A tyrosine on a helix, next in sequence to a run of acidic residues, is the landmark of this site on a cyclin N-terminal domain-containing protein from Strongyloidea. The binder is a nanobody. Every structure and every gain or loss in binding described here is predicted, and none has been measured.

Target sequence: MEGGDTFNDYDPLLLEEVASANRTVIRTNGFIGVTKLFANAQVTKATLNERFAEKFPHIHLTYSKLRSIKKDLWLLSKECDVDEYTLAQAYVYFERIVCKGLISKYNRKFVAGVAFLVAVKLNDYKKPDITRVLECAEEKLRISRKELLSFELPLCSALEFDLFPPIHHIEPHLRKIMFVRL

Starting nanobody: EVQLLESGGGEVQPGGSLRLSCAASGFDFEALNMSWYRQAPGKQREWVSTIFKNGYIFYAESVKGRFTISRDNAKNTLYLQMSSLRAEDTAVYYCARRVTLSERPKYGLGKLVWGQGTLVTVKP

Backbone model:
């Protein structure tokens, strides 16, 4: 019994809202448009990290690091010839773990790497491609294959084995990957 | 040798329809996502649509609802059915796919393999 219309509480746009909020400007009589353009150009990394930490006190990862890890996964997908849909699916897994507050400085590379590996496995990549993904992940994330594989079952369990995200979870990530650089 | 050969372009009236084909050879077509791109005179090449090997289809907003991408894995052929054509759709249309691991030394990381293109002209 699946309620496809009202399934979930994952919002693929949630963690990026701090960057969107940069466009909200202080209104004074007659000067609204100018401040919005200037604000977009001047927002600092430190300001975004502060807003992220304030909004998500349960998440033990800075906004800068979240973006850095997602960029690393994007680079990994290009090195391993993994398509954009599969990368978007890995982003869904990773962000769900982040939103649950289960990420830390100690596990973030393993969570990211294993999210990518699980997505690759579930999208019908052949065994030589999966082997290449393991090699690329070891090099790019600076982790051992043994450690990475030890996170596979814990990741799937933390996701409650809900490993086939609906299209509306995927599509926002896919649009950014296809049109906007991370 | 890898080949992507587009066909089906031509002149059409506004509101008209065309079907583009891309014959693929020299690689495992079924294993790869396939895309259409287009380049209007004086513009940068832009993405139009992708059909993923898992069956998911994604369109650029400017063509959504008017264009239909499809593939025939038995014939190694990619299609683009275009309808309700507008002057802004005038462009050279290219089929494309990503460089594979075995092709990386030749093409480099993150590149696309392109066909020669087929011209679509929507007359005023």
């Amino acid at each position: 019994m699946e309620g496809g219309d009202t399934f979930n509480d994952y919002d693929p746009l949630l963690l990026e809202e701090v960057a969107s909020a940069n466009r909200t400007v202080i209104r004074t009589n007659g000067f609204i448009g100018v401040t919005k353009l200037f604000a977009n150009a001047q927002v600092t990394k430190a300001t975004l990290n502060e807003r992220f930490a304030e909004k998500f006190p349960h998440i033990h990862l800075t906004y800068s690091k979240l973006r850095s890890i997602k960029k690393d996964l994007w680079l990994l997908s290009k090195e391993c010839d993994v398509d954009e849909y599969t990368l978007a699916q890995a982003y869904v897994y990773f962000e769900r773990i982040v939103c649950k507050g289960l990420i830390s400085k100690y596990n973030r590379k393993f969570v990211a790497g294993v999210a990518f590996l699980v997505a690759v496995k579930l999208n019908d990549y052949k065994k030589p491609d999966i082997t290449r993904v393991l090699e690329c992940a070891e090099e790019k994330l600076r982790i051992s294959r043994k450690e990475l594989l030890s996170f596979e079952l814990p990741l799937c369990s933390a996701l409650e084995f809900d490993l086939f995200p609906p299209i509306h979870h995927i599509e926002p990530h896919l649009r950014k990957i296809m049109f906007v650089r991370l | 040798e890898v080949q992507l050969l587009e066909s089906g372009g031509g002149e059409v009236q506004p509101g008209g329809s065309l079907r583009l084909s891309c014959a693929a050879s020299g690689f495992d077509f079924e294993a790869l996502n396939m895309s259409w791109y287009r380049q209007a005179p004086g513009k940068q090449r832009e993405w139009v649509s992708t059909i993923f090997k898992n069956g998911y289809i994604f369109y650029a907003e400017s063509v959504k609802g008017r264009f239909t991408i499809s593939r025939d894995n038995a014939k190694n052929t990619l299609y683009l059915q275009m309808s309700s054509l507008r002057a802004e759709d005038t462009a050279v249309y290219y089929c494309a796919r990503r460089v594979t691991l075995s092709e990386r030394p030749k093409y480099g990381l993150g590149k696309l393999v392109w066909g020669q293109g087929t011209l679509v002209t929507v007359k005023p």

Numbering runs sequentially along each chain, without an antibody scheme. The landmark is the target's Tyr85, which, along with Leu174, meets the nanobody's CDR2 loop. CDR3 reaches the acidic stretch from target Glu79 to Glu84. Each round edits the incumbent, the best design so far.

What happens with Y56P in CDR2 and L101D in CDR3 together? The result is a poorer predicted binder, and the start remains the incumbent. Tyr56 lies against target Tyr85, Ile167 and Leu174, and Leu101 against Arg132. The variant cannot be placed reliably, so lost packing is only a plausible cause, and neither edit can be blamed alone.

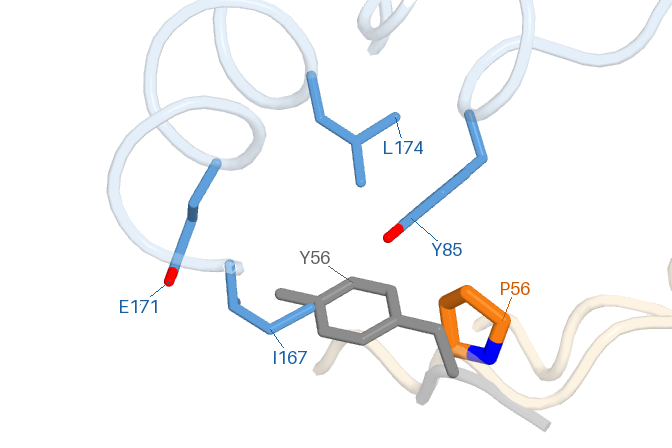
Y56P is overlaid on the earlier pose, with the old side chain gray, the new one orange, and target Tyr85, Ile167, Glu171 and Leu174 blue. Throughout, dashed lines are the polar contacts of just the one model drawn; only those that persist from model to model count as bonds in the text.

How about K53M in CDR2 with R104E in CDR3? This pair is expected to hurt and is dropped. Lys53 only grazes target Asn123, Asp124 and Tyr125, while Arg104 hydrogen-bonds to the Glu79 backbone near the like-charged Arg132. Giving up positive charges may be costly at an acidic site, but the variant's pose is too uncertain to tell.

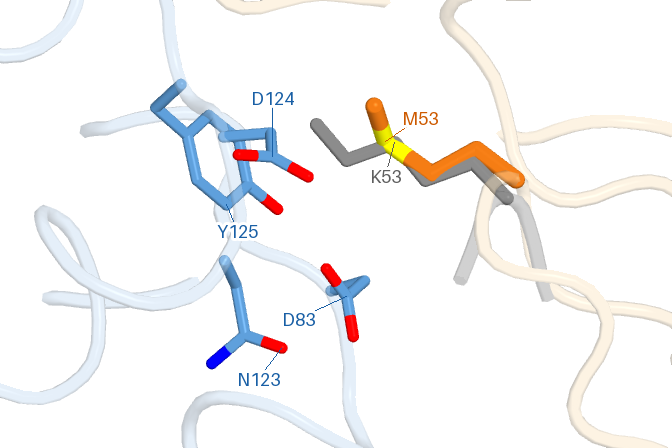
K53M is overlaid on the earlier pose beside target Asp83, Asn123, Asp124 and Tyr125.

What does F58L do in CDR2? It gives a far better predicted binder, which becomes the incumbent. Leucine touches the same target residues as phenylalanine: Glu171, Leu174, Arg175 and Met178. Binder Tyr56 gains a hydrogen bond to Glu171, while framework Glu61 loses its salt bridge to Arg175. The smaller hydrophobic side chain may let the loop settle more comfortably against this helix.

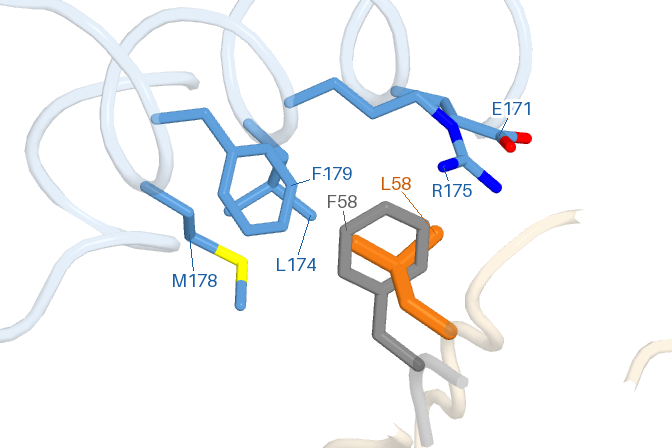
F58L is shown with target Glu171, Leu174, Arg175 and Met178.

Does L109G in CDR3 make a difference? Predicted binding hardly moves, so the incumbent stays. Leucine merely brushes target Lys78, and glycine has no lasting contact, although binder Arg98 gains a hydrogen bond to the Asp81 backbone. This leucine apparently contributes little.

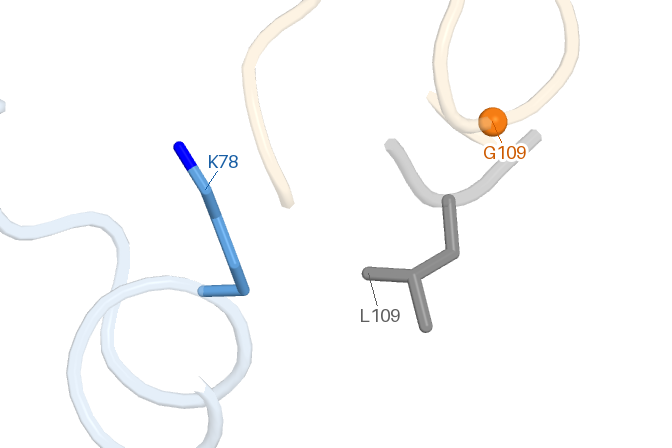
L109G is shown near target Lys78.

And L101I, a change of branching in CDR3? It comes out about level in predicted binding and is not kept. Both isomers rest against target Asp81 and Arg132. The backbone hydrogen bond to Asp81 disappears, perhaps offset by new packing elsewhere, such as binder Tyr37 against target Leu182.

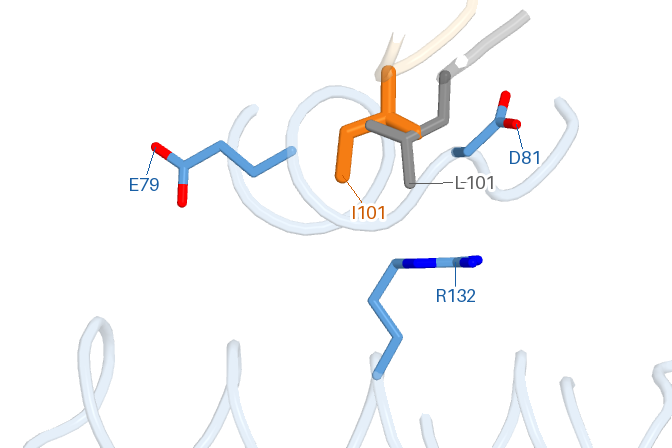
L101I is shown with target Glu79, Asp81 and Arg132.

What of its neighbour, with T100L? The prediction is essentially unchanged, and threonine stays. Either side chain only skims target Asp81, so the extra hydrophobic bulk seems to find nothing to fill. A new hydrogen bond from binder Asn33 to target Asp83 brings no clear benefit.

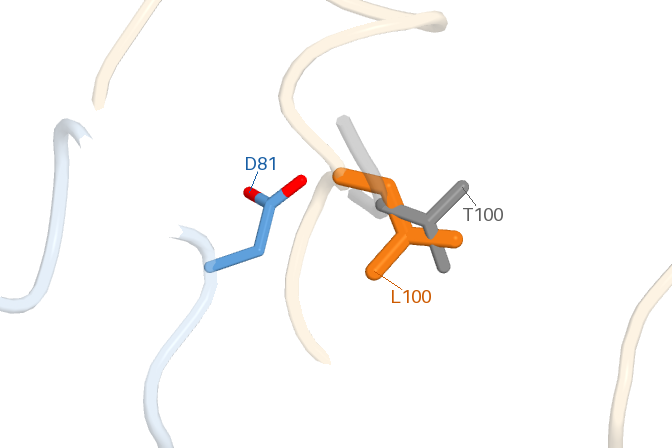
T100L is shown beside target Asp81.

How does the site respond to N54E in CDR2? The edit is expected to hurt badly and is discarded. Asn54 leans on target Tyr85, whereas glutamate brings a negative charge close to Asp83, and binder Tyr56 loses its own contact with Tyr85. Repulsion and lost packing probably outweigh the salt bridges gained, from binder Lys53 to Asp83 and Glu61 to Arg175.

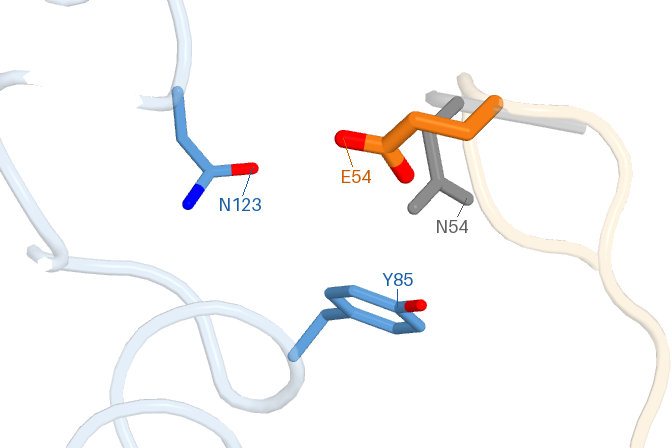
N54E is shown with target Tyr85 and Asn123.

What follows from N33S in CDR1? A better predicted binder emerges and takes over as incumbent. Serine hydrogen-bonds to target Glu84 just as asparagine does, and binder Arg104 loses a hydrogen bond to the Lys78 backbone. A small hydroxyl suits a carboxylate partner, but the contacts do not explain the gain.

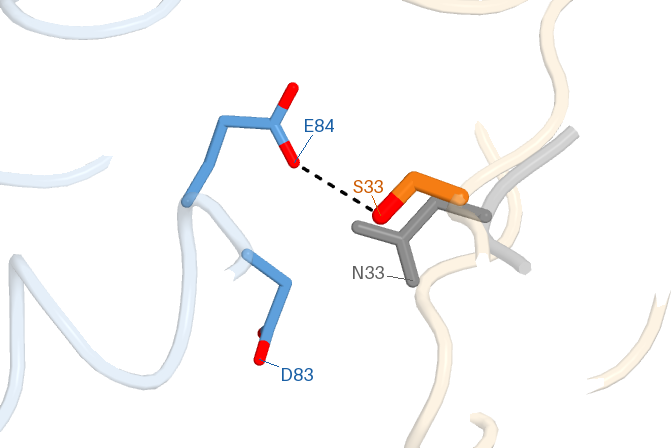
N33S is shown with target Asp83 and Glu84.

Suppose K53R in CDR2 arrives with G110A in CDR3: what then? Together they are expected to help, and both are carried forward. Arginine, like lysine, lies against target Asp83 and Tyr125 and hydrogen-bonds to the Asn123 backbone. Neither residue at 110 keeps a target contact, and binder Leu109 slips off Lys78. Arginine's broader charged group might fit better, or alanine might stiffen the loop; this round cannot separate them.

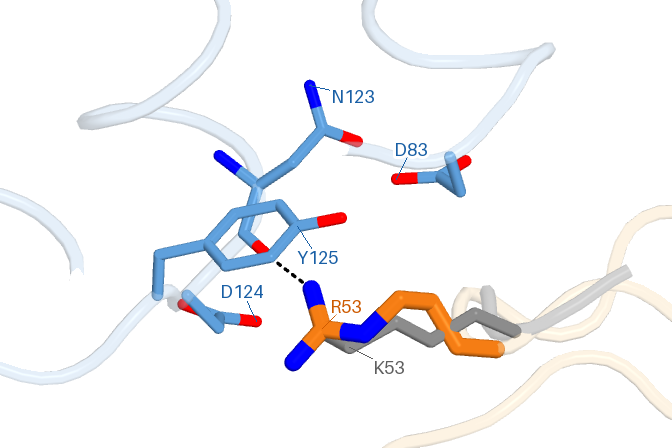
K53R is shown with target Asp83, Asn123, Asp124 and Tyr125.

Where does R53H lead? To a far poorer predicted binder, so arginine stays. No dependable pose emerges to compare with arginine's contacts at target Asp83, Asn123 and Tyr125. Histidine, shorter and mostly neutral, may lack the reach and charge for this spot.

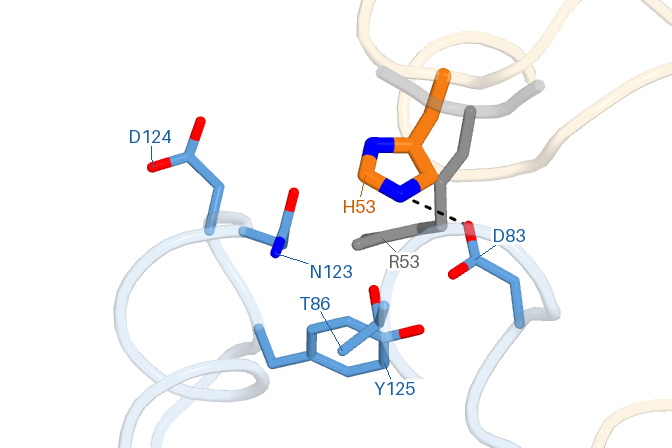
R53H is overlaid on the earlier pose near target Asp83, Asn123, Asp124 and Tyr125.

What if L101S puts a small polar residue in CDR3? This is expected to help, and the variant becomes the incumbent. Serine keeps the backbone hydrogen bond to target Asp81 and also bonds to it through its hydroxyl, which neither leucine nor isoleucine can do. That likely contributes, though other contacts shift too: binder Arg53 bonds to the Asp124 backbone and Ser33's intermittent bond to Glu84 returns, while Trp47 leaves Met178 and Phe52 leaves Tyr85.

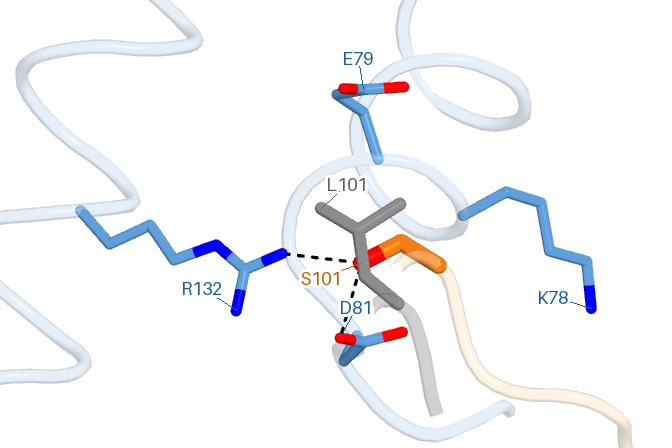
L101S is shown with target Lys78, Glu79, Asp81 and Arg132.

Does T100V, next door, change anything? Predicted binding stays about the same, as does the incumbent. Valine replaces a hydroxyl with a methyl and keeps the same glancing contact with target Asp81. As with leucine, the position seems too peripheral to matter much.

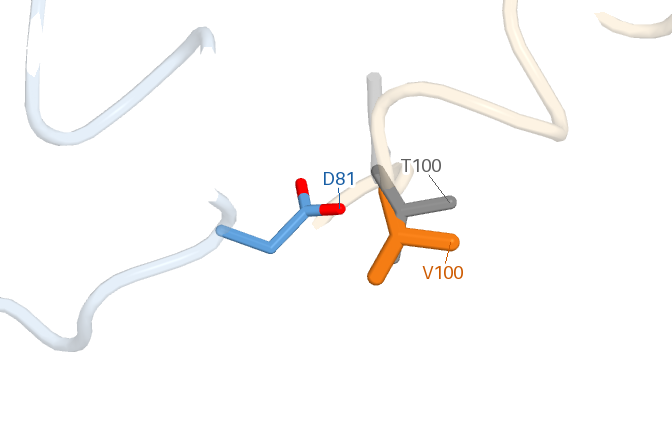
T100V is shown beside target Asp81.

How do R53V and N54V fare together in CDR2? They make a much poorer predicted binder and are set aside. Val53 still touches target Asp83 but loses Tyr125 and the backbone bonds to Asn123 and Asp124. Val54 keeps Tyr85 and adds Asn123, while binder Ser33 loses its bond to Glu84. The missing arginine is a reasonable suspect, but the pair does not isolate it.

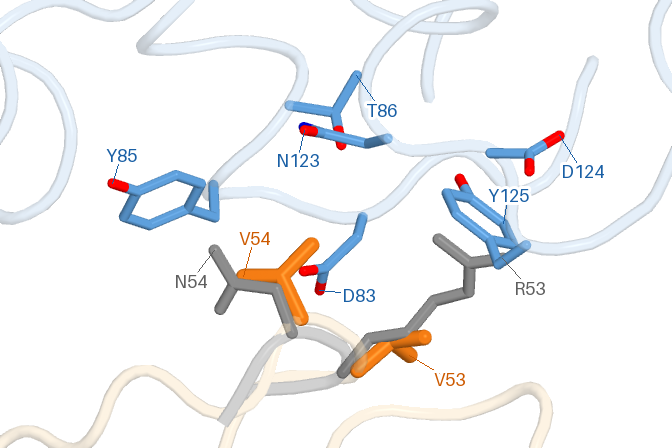
R53V and N54V are shown with target Asp83, Tyr85, Asn123, Asp124 and Tyr125.

And R53A on its own? It is expected to hurt greatly, and the incumbent stands. Alanine holds none of arginine's contacts, and binder Ser33 again loses Glu84. New contacts from binder Trp47 to Met178 and Tyr59 to Arg175 do not compensate. With the histidine and valine results, this suggests that position 53 needs a long, positive side chain.

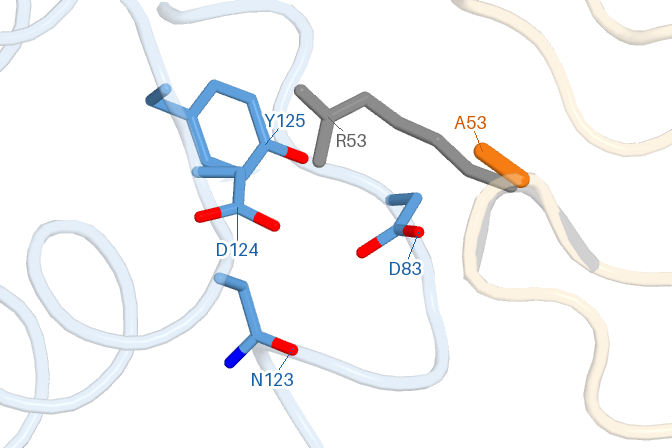
R53A is shown with target Asp83, Asn123, Asp124 and Tyr125.

What does F52L bring to CDR2? Predicted binding falls steeply, so phenylalanine is retained. Its ring sits against target Leu174 and Met178, whereas leucine meets Tyr85 and Leu174, and binder Leu58 trades Arg175 for Met178. The broad ring probably fills this space better. The same substitution can thus have opposite effects at positions 52 and 58.

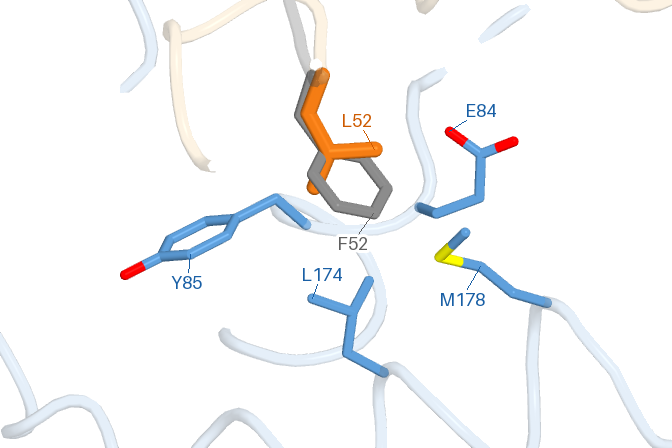
F52L is shown with target Glu84, Tyr85, Leu174 and Met178.

What about F52R at the same position? The variant is a far poorer predicted binder and is not adopted. It has no trustworthy pose, but a charged group is presumably a poor substitute for a ring against the nonpolar Leu174 and Met178 of the target.

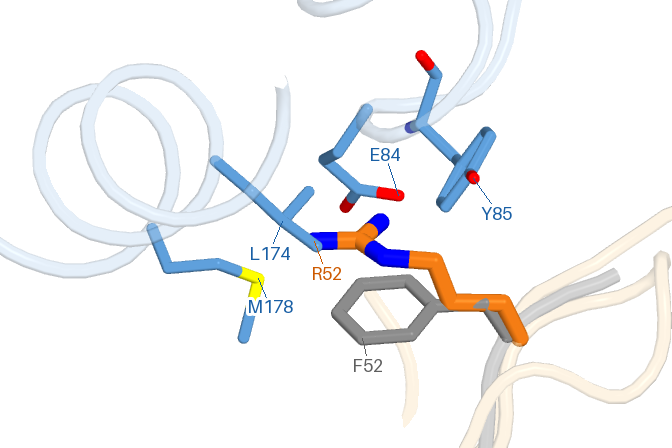
F52R is overlaid on the earlier pose near target Glu84, Tyr85, Leu174 and Met178.

The best design overall carries N33S, K53R, F58L, L101S and G110A. It is a far better predicted binder than the start, with a confidently modelled interface.

Final sequence: EVQLLESGGGEVQPGGSLRLSCAASGFDFEALSMSWYRQAPGKQREWVSTIFRNGYILYAESVKGRFTISRDNAKNTLYLQMSSLRAEDTAVYYCARRVTSSERPKYGLAKLVWGQGTLVTVKP

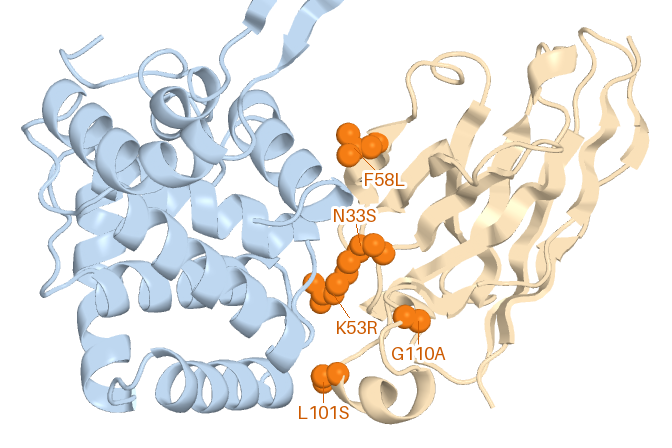
The final complex shows the target in pale blue and the binder in pale orange, with side chains that differ from the start as orange spheres.

So what does this target want? The predictions favor a CDR2 that covers target Tyr85 and the helix around Leu174, using aromatic Phe52 and Tyr56, the smaller Leu58 and a neutral Asn54. They favor a long, positive side chain at binder position 53, where arginine reaches the backbone of target Asn123 and Asp124. Along the acidic stretch they favor small hydrogen-bond donors, with binder Ser33 facing Glu84 and Ser101 joining Arg98 at Asp81. Binder positions 100 and 109 tolerate the edits tried. The changes to avoid, by these predictions, are shortening residue 53, putting a negative charge at 54 and removing the ring at 52.